# Editing a minibinder against a DUF6389 family protein

The starting design was a helical minibinder of 64 residues, resting two of its three helices against a DUF6389 family protein from Nocardioidaceae. Every structure and binding outcome here was computed, not measured.

Target: MDRDAYLPALRRILDTRAADVTARLRRVAEVAAGPDAARVQGIVVDVFPDQDGEGTFDVWARFEGPDLFVLNKPIDDVRHLFGVVHTEDGLEPAVPEPDGGGTGFDPAEAIVEVVTAWIEEIWVSVGSTVPLEVVHSGD

Starting binder: MSEEERRRERIAMVLIIIHESEMAGRITPDEVYKKIEEEFAKIKDPEELKRRVREILEEADREQ

Co-folded model of the target and the binder:
Amino acid sequence: MDRDAYLPALRRILDTRAADVTARLRRVAEVAAGPDAARVQGIVVDVFPDQDGEGTFDVWARFEGPDLFVLNKPIDDVRHLFGVVHTEDGLEPAVPEPDGGGTGFDPAEAIVEVVTAWIEEIWVSVGSTVPLEVVHSGD
Amino acid sequence: MSEEERRRERIAMVLIIIHESEMAGRITPDEVYKKIEEEFAKIKDPEELKRRVREILEEADREQ
Repeated sequence: MDRDAYLPALRRILDTRAADVTARLRRVAEVAAGPDAARVQGIVVDVFPDQDGEGTFDVWARFEGPDLFVLNKPIDDVRHLFGVVHTEDGLEPAVPEPDGGGTGFDPAEAIVEVVTAWIEEIWVSVGSTVPLEVVHSGD
Repeated sequence: MSEEERRRERIAMVLIIIHESEMAGRITPDEVYKKIEEEFAKIKDPEELKRRVREILEEADREQ
């Protein structure tokens, strides 16, 4: 599918997970306001597009701050926000396949663009004052 | 790539390795996280760091 079809198709899949991701990010915000609040300098959301152009990706949240690995321990159970699993029946969720031979758009760039807008909209709805930044990771 | 971007990538990778270890059923004591942080401060090469973090987690698992 070309870029003009790809972006909305991907967004529709992400939206099916929005309730779960909102709950996860609310939990992240809760922890950030808890006993470790003085050490939480911000939230980074890493987007890891696949290397093969198949349109799969992972989205992970993490805290920035001192004692970094201990700091992230309380959110480890909620910080994998989105991922794609290869099953016998295909991809779950069934994310759209970018057009590998046709339109000449970069799937990684498109994924990061859609996910960034999606995460930022969710973060507004969570209403936290903790800074959050979405980054393309895993080049 | 800037030094800060390289640091962020190393952080993201280490946190994923820890997550995968805990999904395999391992319980990681705070002392082990502190050791990982010490190695993170020393090792700048991402492949060496990943190998070292995995070694630390595997050693901790065998000792429990």

The binder's first helix lay across target strand residues F48, W60 and R62, with salt bridges to target E64 and E133. Its first two helices together surrounded target F69, using V14, L15, I18, Y33, I36, E37 and F40. Each step edited the best design so far, the incumbent.

1. R51K changed a residue in the binder's third helix that had no lasting contact with the target. Predicted affinity afterward stood about level with the incumbent's, so R51 stayed. Lysine also stayed clear of the target, and it preserved the charge.

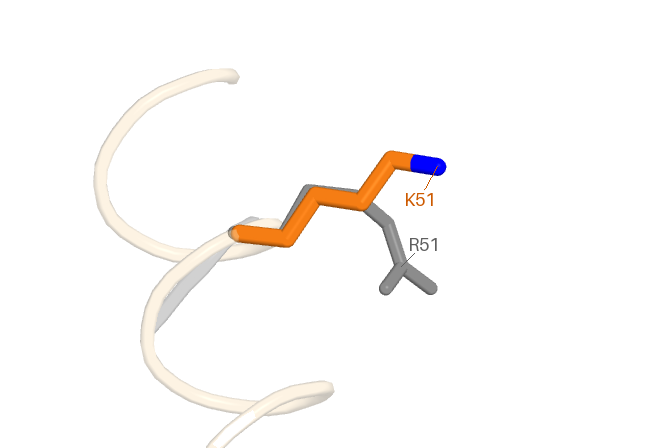
R51K, with the old side chain gray and the new one orange; target residues, blue in close-ups, are too distant to appear. In every panel, a dashed line is a polar contact in that particular model; some don't hold up in repeat predictions, and the text doesn't count them.

2. D30W replaced a second-helix aspartate that formed a salt bridge with target K73. If tested, it was expected to come out far behind the incumbent, and it was dropped. The variant had no reliable modelled placement, perhaps because tryptophan was too bulky beside the target's helix.

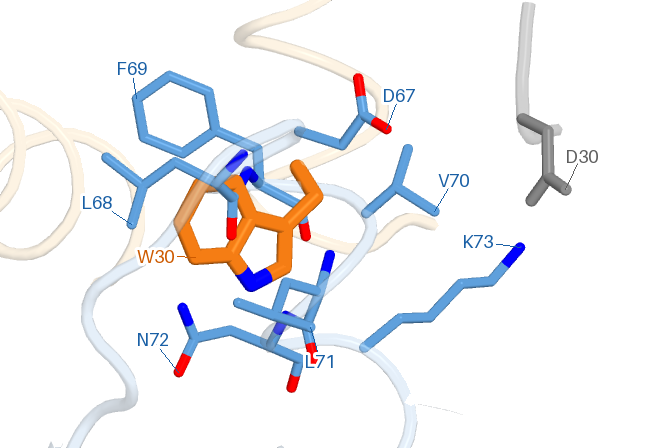
D30W laid onto the earlier pose, beside target residues D67 through K73.

3. I11W changed a first-helix isoleucine nestled against target R62 and L68. With tryptophan in the binder, predicted affinity fell sharply, and I11 stayed. No dependable pose emerged, suggesting that the large ring did not fit the space isoleucine had filled.

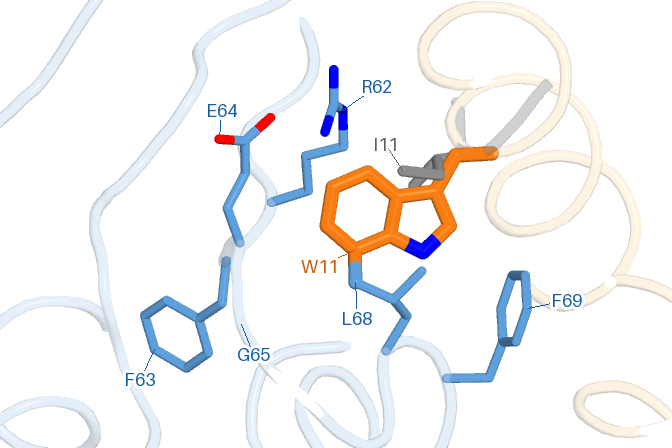
I11W among target residues including R62, E64, L68 and F69.

4. H19G removed a first-helix side chain that touched target W60 and D76 and hydrogen-bonded to the latter. Computed affinity stood roughly where it had, so H19 remained. Glycine only grazed the target. Binder E20 and E22 now packed against target W60 and D76 respectively, binder R8 gained a salt bridge to target E64, and binder K34 lost its bridge to target D67. These changes may have balanced out.

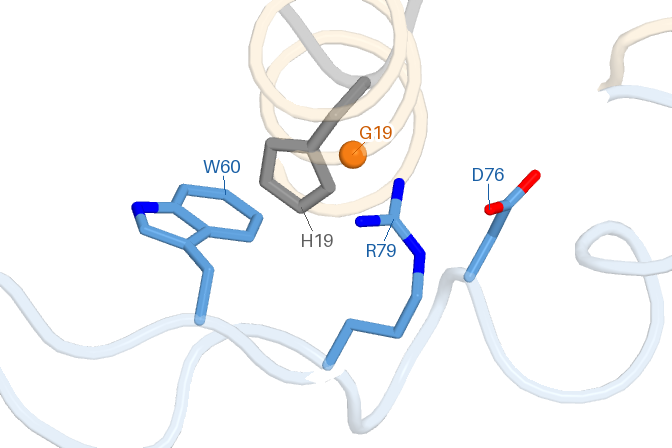
H19G with target W60, D76 and R79.

5. L15Y altered a first-helix leucine lodged among target R62, F69, N72 and R79, with a backbone hydrogen bond to R79. The prediction put it behind the incumbent, and it was set aside. Its placement was uncertain; tyrosine's long, polar-tipped ring probably suited this enclosed spot poorly.

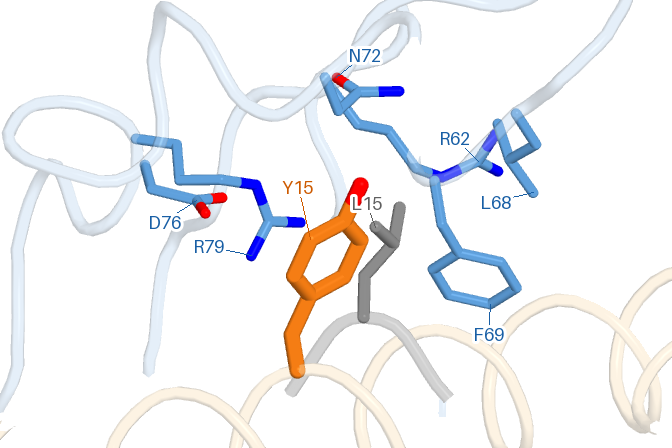
L15Y with target residues including R62, F69, N72 and R79.

6. L15I exchanged the same leucine for its isomer. When isoleucine went in, modelled affinity held about steady, and L15 stayed. Isoleucine reached the same target residues, although the backbone hydrogen bond and binder H19's packing against target D76 disappeared. A similarly sized aliphatic group apparently sufficed.

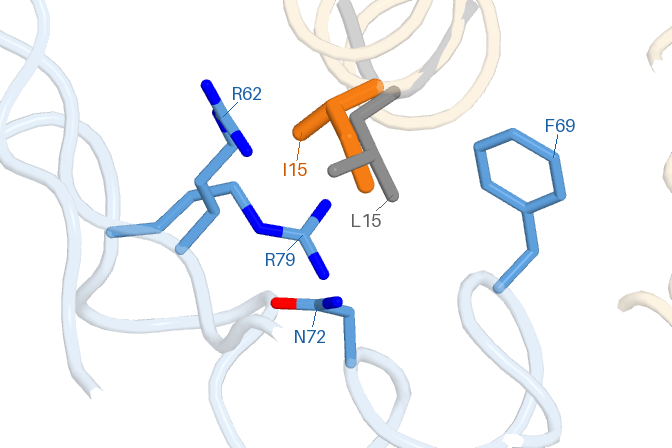
L15I with target R62, F69, N72 and R79.

7. D30S returned to the binder aspartate paired with target K73. Predicted affinity stood close to the incumbent's, and the edit was not kept. Serine made no persistent contact, and the bridge from binder K34 to target D67 also vanished. Both salt bridges therefore looked dispensable, pointing to bulk as tryptophan's problem here.

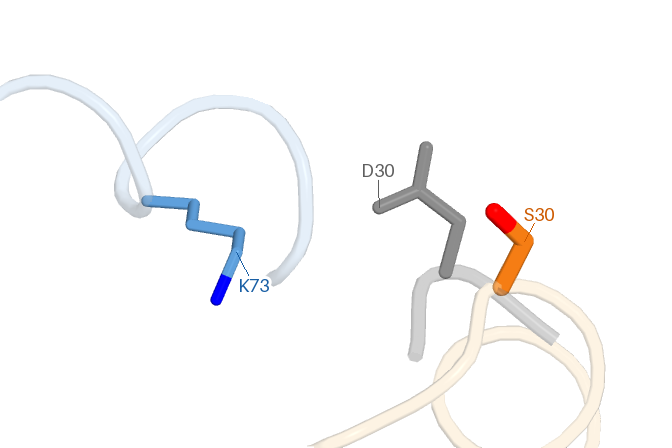
D30S with target K73.

8. E9L replaced a first-helix glutamate that brushed target G138 and D139. In a test, it was expected to finish ahead, and it became the incumbent. Leucine settled against target G138. Removing a negative charge near target D139 may have helped, along with the added packing.

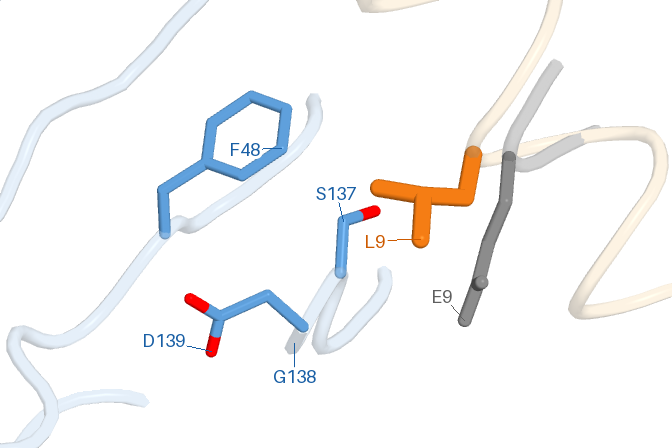
E9L with target F48, S137, G138 and D139.

9. A12S and E37I came together. Binder A12 had rested on target F48, while binder E37 leaned on target F69, near the like charge of target D67. With both edits in, predicted affinity fell, and neither was kept. Serine hydrogen-bonded to target D46 in place of the F48 contact, isoleucine scarcely reached target F69, and binder I18 lost its hold on that ring. Reduced packing plausibly outweighed the new bond, though neither edit could be blamed alone.

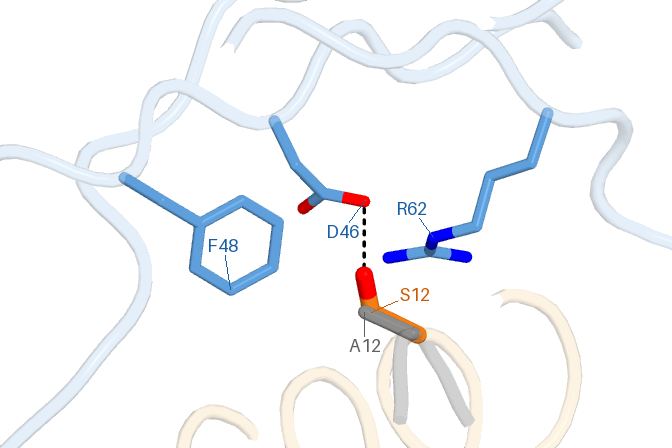
A12S with target D46, F48 and R62.

10. H19Y changed the binder histidine that lay against target W60 and hydrogen-bonded to both the side chain and backbone of target D76. Computed affinity stood below the incumbent's, so histidine stayed. Tyrosine retained only the W60 contact. Since glycine had been tolerated, lost bonds alone seemed an incomplete explanation; the larger ring may have fitted awkwardly.

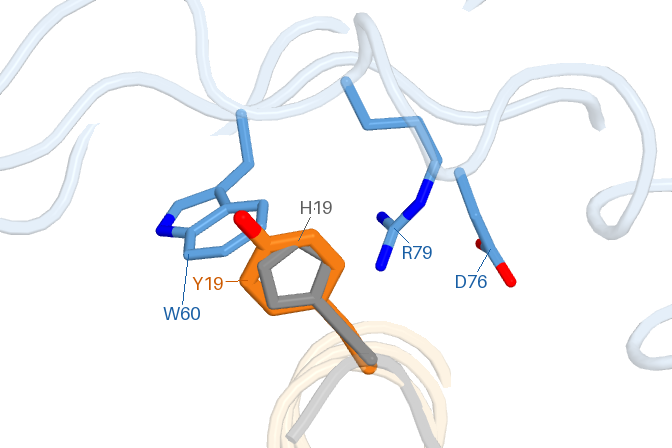
H19Y with target W60, D76 and R79.

11. E22V replaced a first-helix glutamate sitting near another acid, target D76. The variant was predicted to come out ahead and took over as incumbent, carrying E9L along. Valine packed against target D76, probably turning a repulsion into a useful contact.

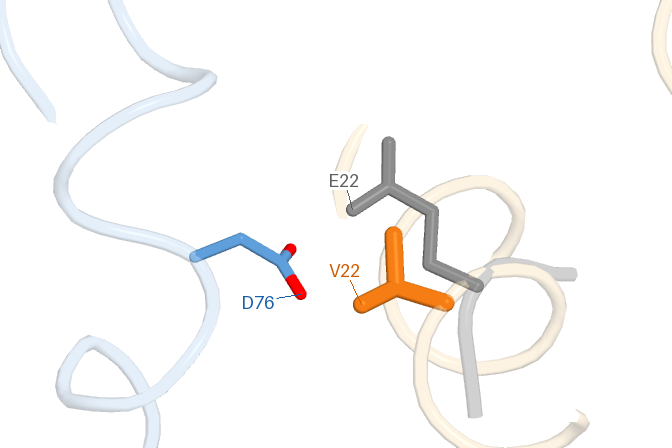
E22V with target D76.

12. R8M changed a first-helix arginine that bridged to target E133 but also sat near positively charged target R62. When methionine went in, predicted affinity dropped steeply, and R8 stayed. The complex could not be modelled with confidence. The salt bridge likely mattered more than any repulsion beside it.

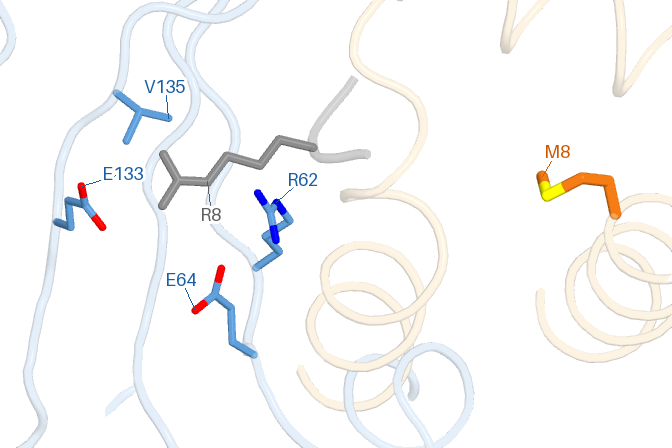
R8M laid onto the earlier pose, with target R62, E64, E133 and V135.

13. I16L and V22Y changed two first-helix residues, which touched target W60 and D76 respectively. Predicted affinity after the pair stood above the incumbent's, and both were carried forward. Leucine kept the W60 contact, while tyrosine spanned target D76 and D77. That wider reach offered a plausible reason, but the two edits' contributions were not separated.

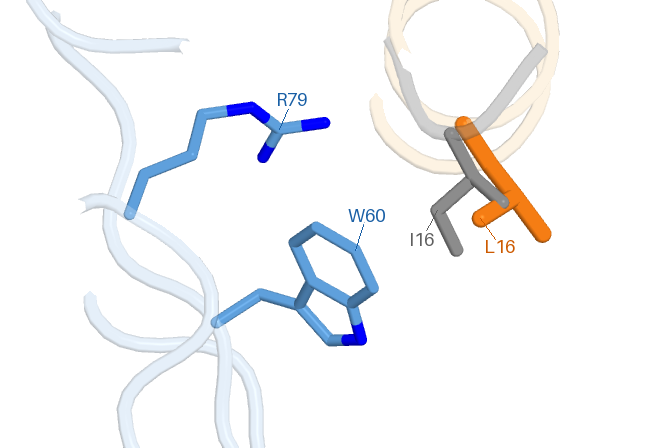
I16L with target W60 and R79.

14. E37L replaced the second-helix glutamate that lay against target F69 and D67, despite sharing the latter's charge. If tested, it was expected to trail the incumbent by a wide margin, so E37 stayed. Leucine found no stable contact and the binder shifted, separating binder R8 from target E133 and binder A12 from target F48. Glutamate seemed to help set the pose, though its contacts did not explain why.

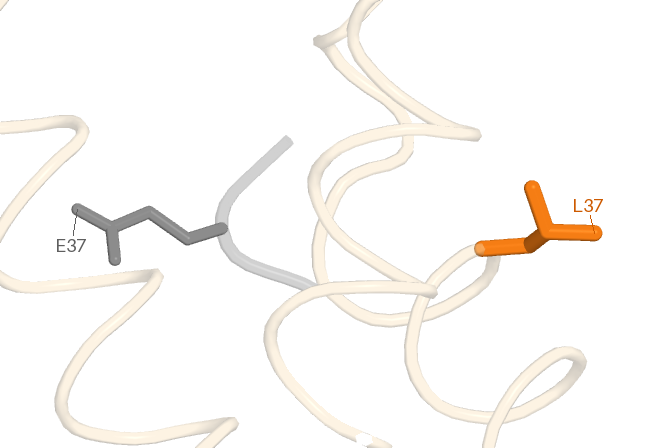
E37L, with the old binder laid onto the new pose and no target residue near enough to draw.

15. L9Y changed the binder leucine that by now only skimmed target G138. With tyrosine in place, modelled affinity roughly held, and L9 remained. The ring packed against target G138 and D139 without clear benefit, suggesting that shedding glutamate's charge had mattered more here than adding contact.

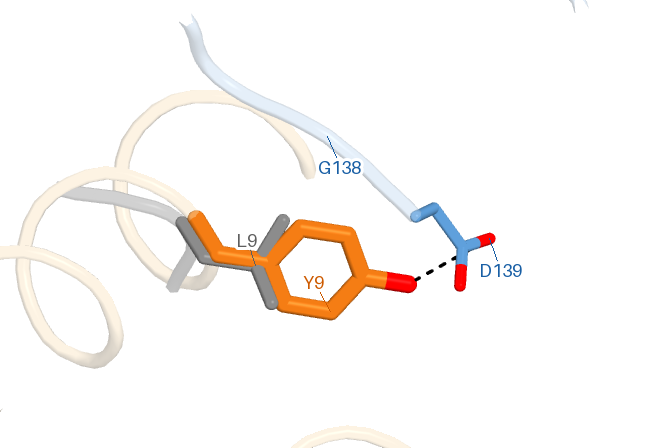
L9Y with target G138 and D139.

16. L9F and Y22L changed that same leucine and the binder tyrosine lying across target D76 and D77. Predicted affinity stood far below the incumbent's, and both were discarded. No trustworthy pose was available to explain the drop. Position 9 had accepted a ring, which cast some suspicion on Y22L, but position 22 had accepted aliphatic valine, so the cause remained open.

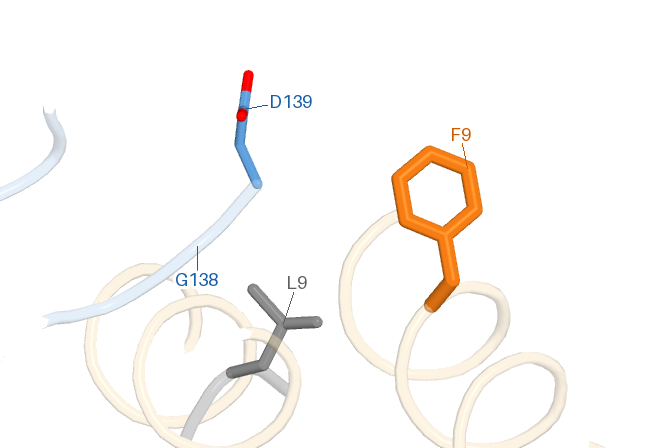
L9F laid onto the earlier pose, with target G138 and D139.

The best design overall came from step 13 and differed from the start by E9L, I16L and E22Y. It was predicted to bind far better than the start, with a confidently modelled interface.

Final binder: MSEEERRRLRIAMVLLIIHESYMAGRITPDEVYKKIEEEFAKIKDPEELKRRVREILEEADREQ

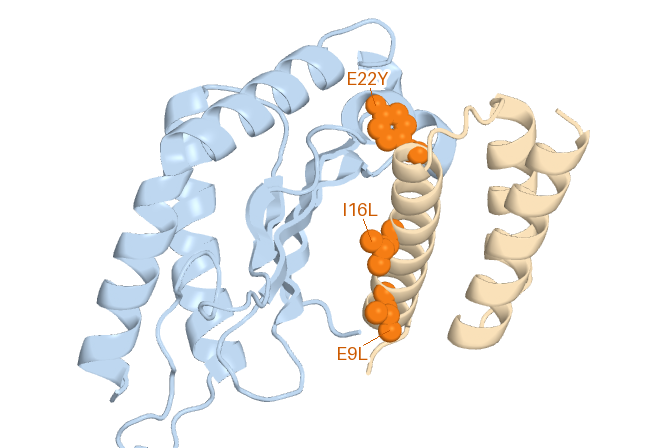
The final complex, with the target pale blue, the binder pale orange and the side chains changed by E9L, I16L and E22Y as orange spheres.

The predictions favored a binder that wrapped target F69 in hydrophobic side chains from V14, L15, I18, Y33, I36 and F40, while its A12 and L16 covered target F48 and W60. They favored aliphatic residues at binder positions 11 and 15, arginine at 8 to pair with target E133, and glutamate at 37 despite its acidic neighbor. Binder positions 9 and 22 faced acidic patches and did better uncharged, with leucine or tyrosine at 9 and, in the best combination, Y22 alongside L16.

They disfavored large aromatics at binder positions 11, 15, 19 and 30, although glycine at 19 and serine at 30 were tolerated. They also argued against R8M, E37L, and the pairs A12S with E37I and L9F with Y22L. A nearby like charge was not reason enough to replace a residue: the replacement was predicted to help at position 22, but to cost heavily at 8 and 37, where the charged side chain also made contacts of its own.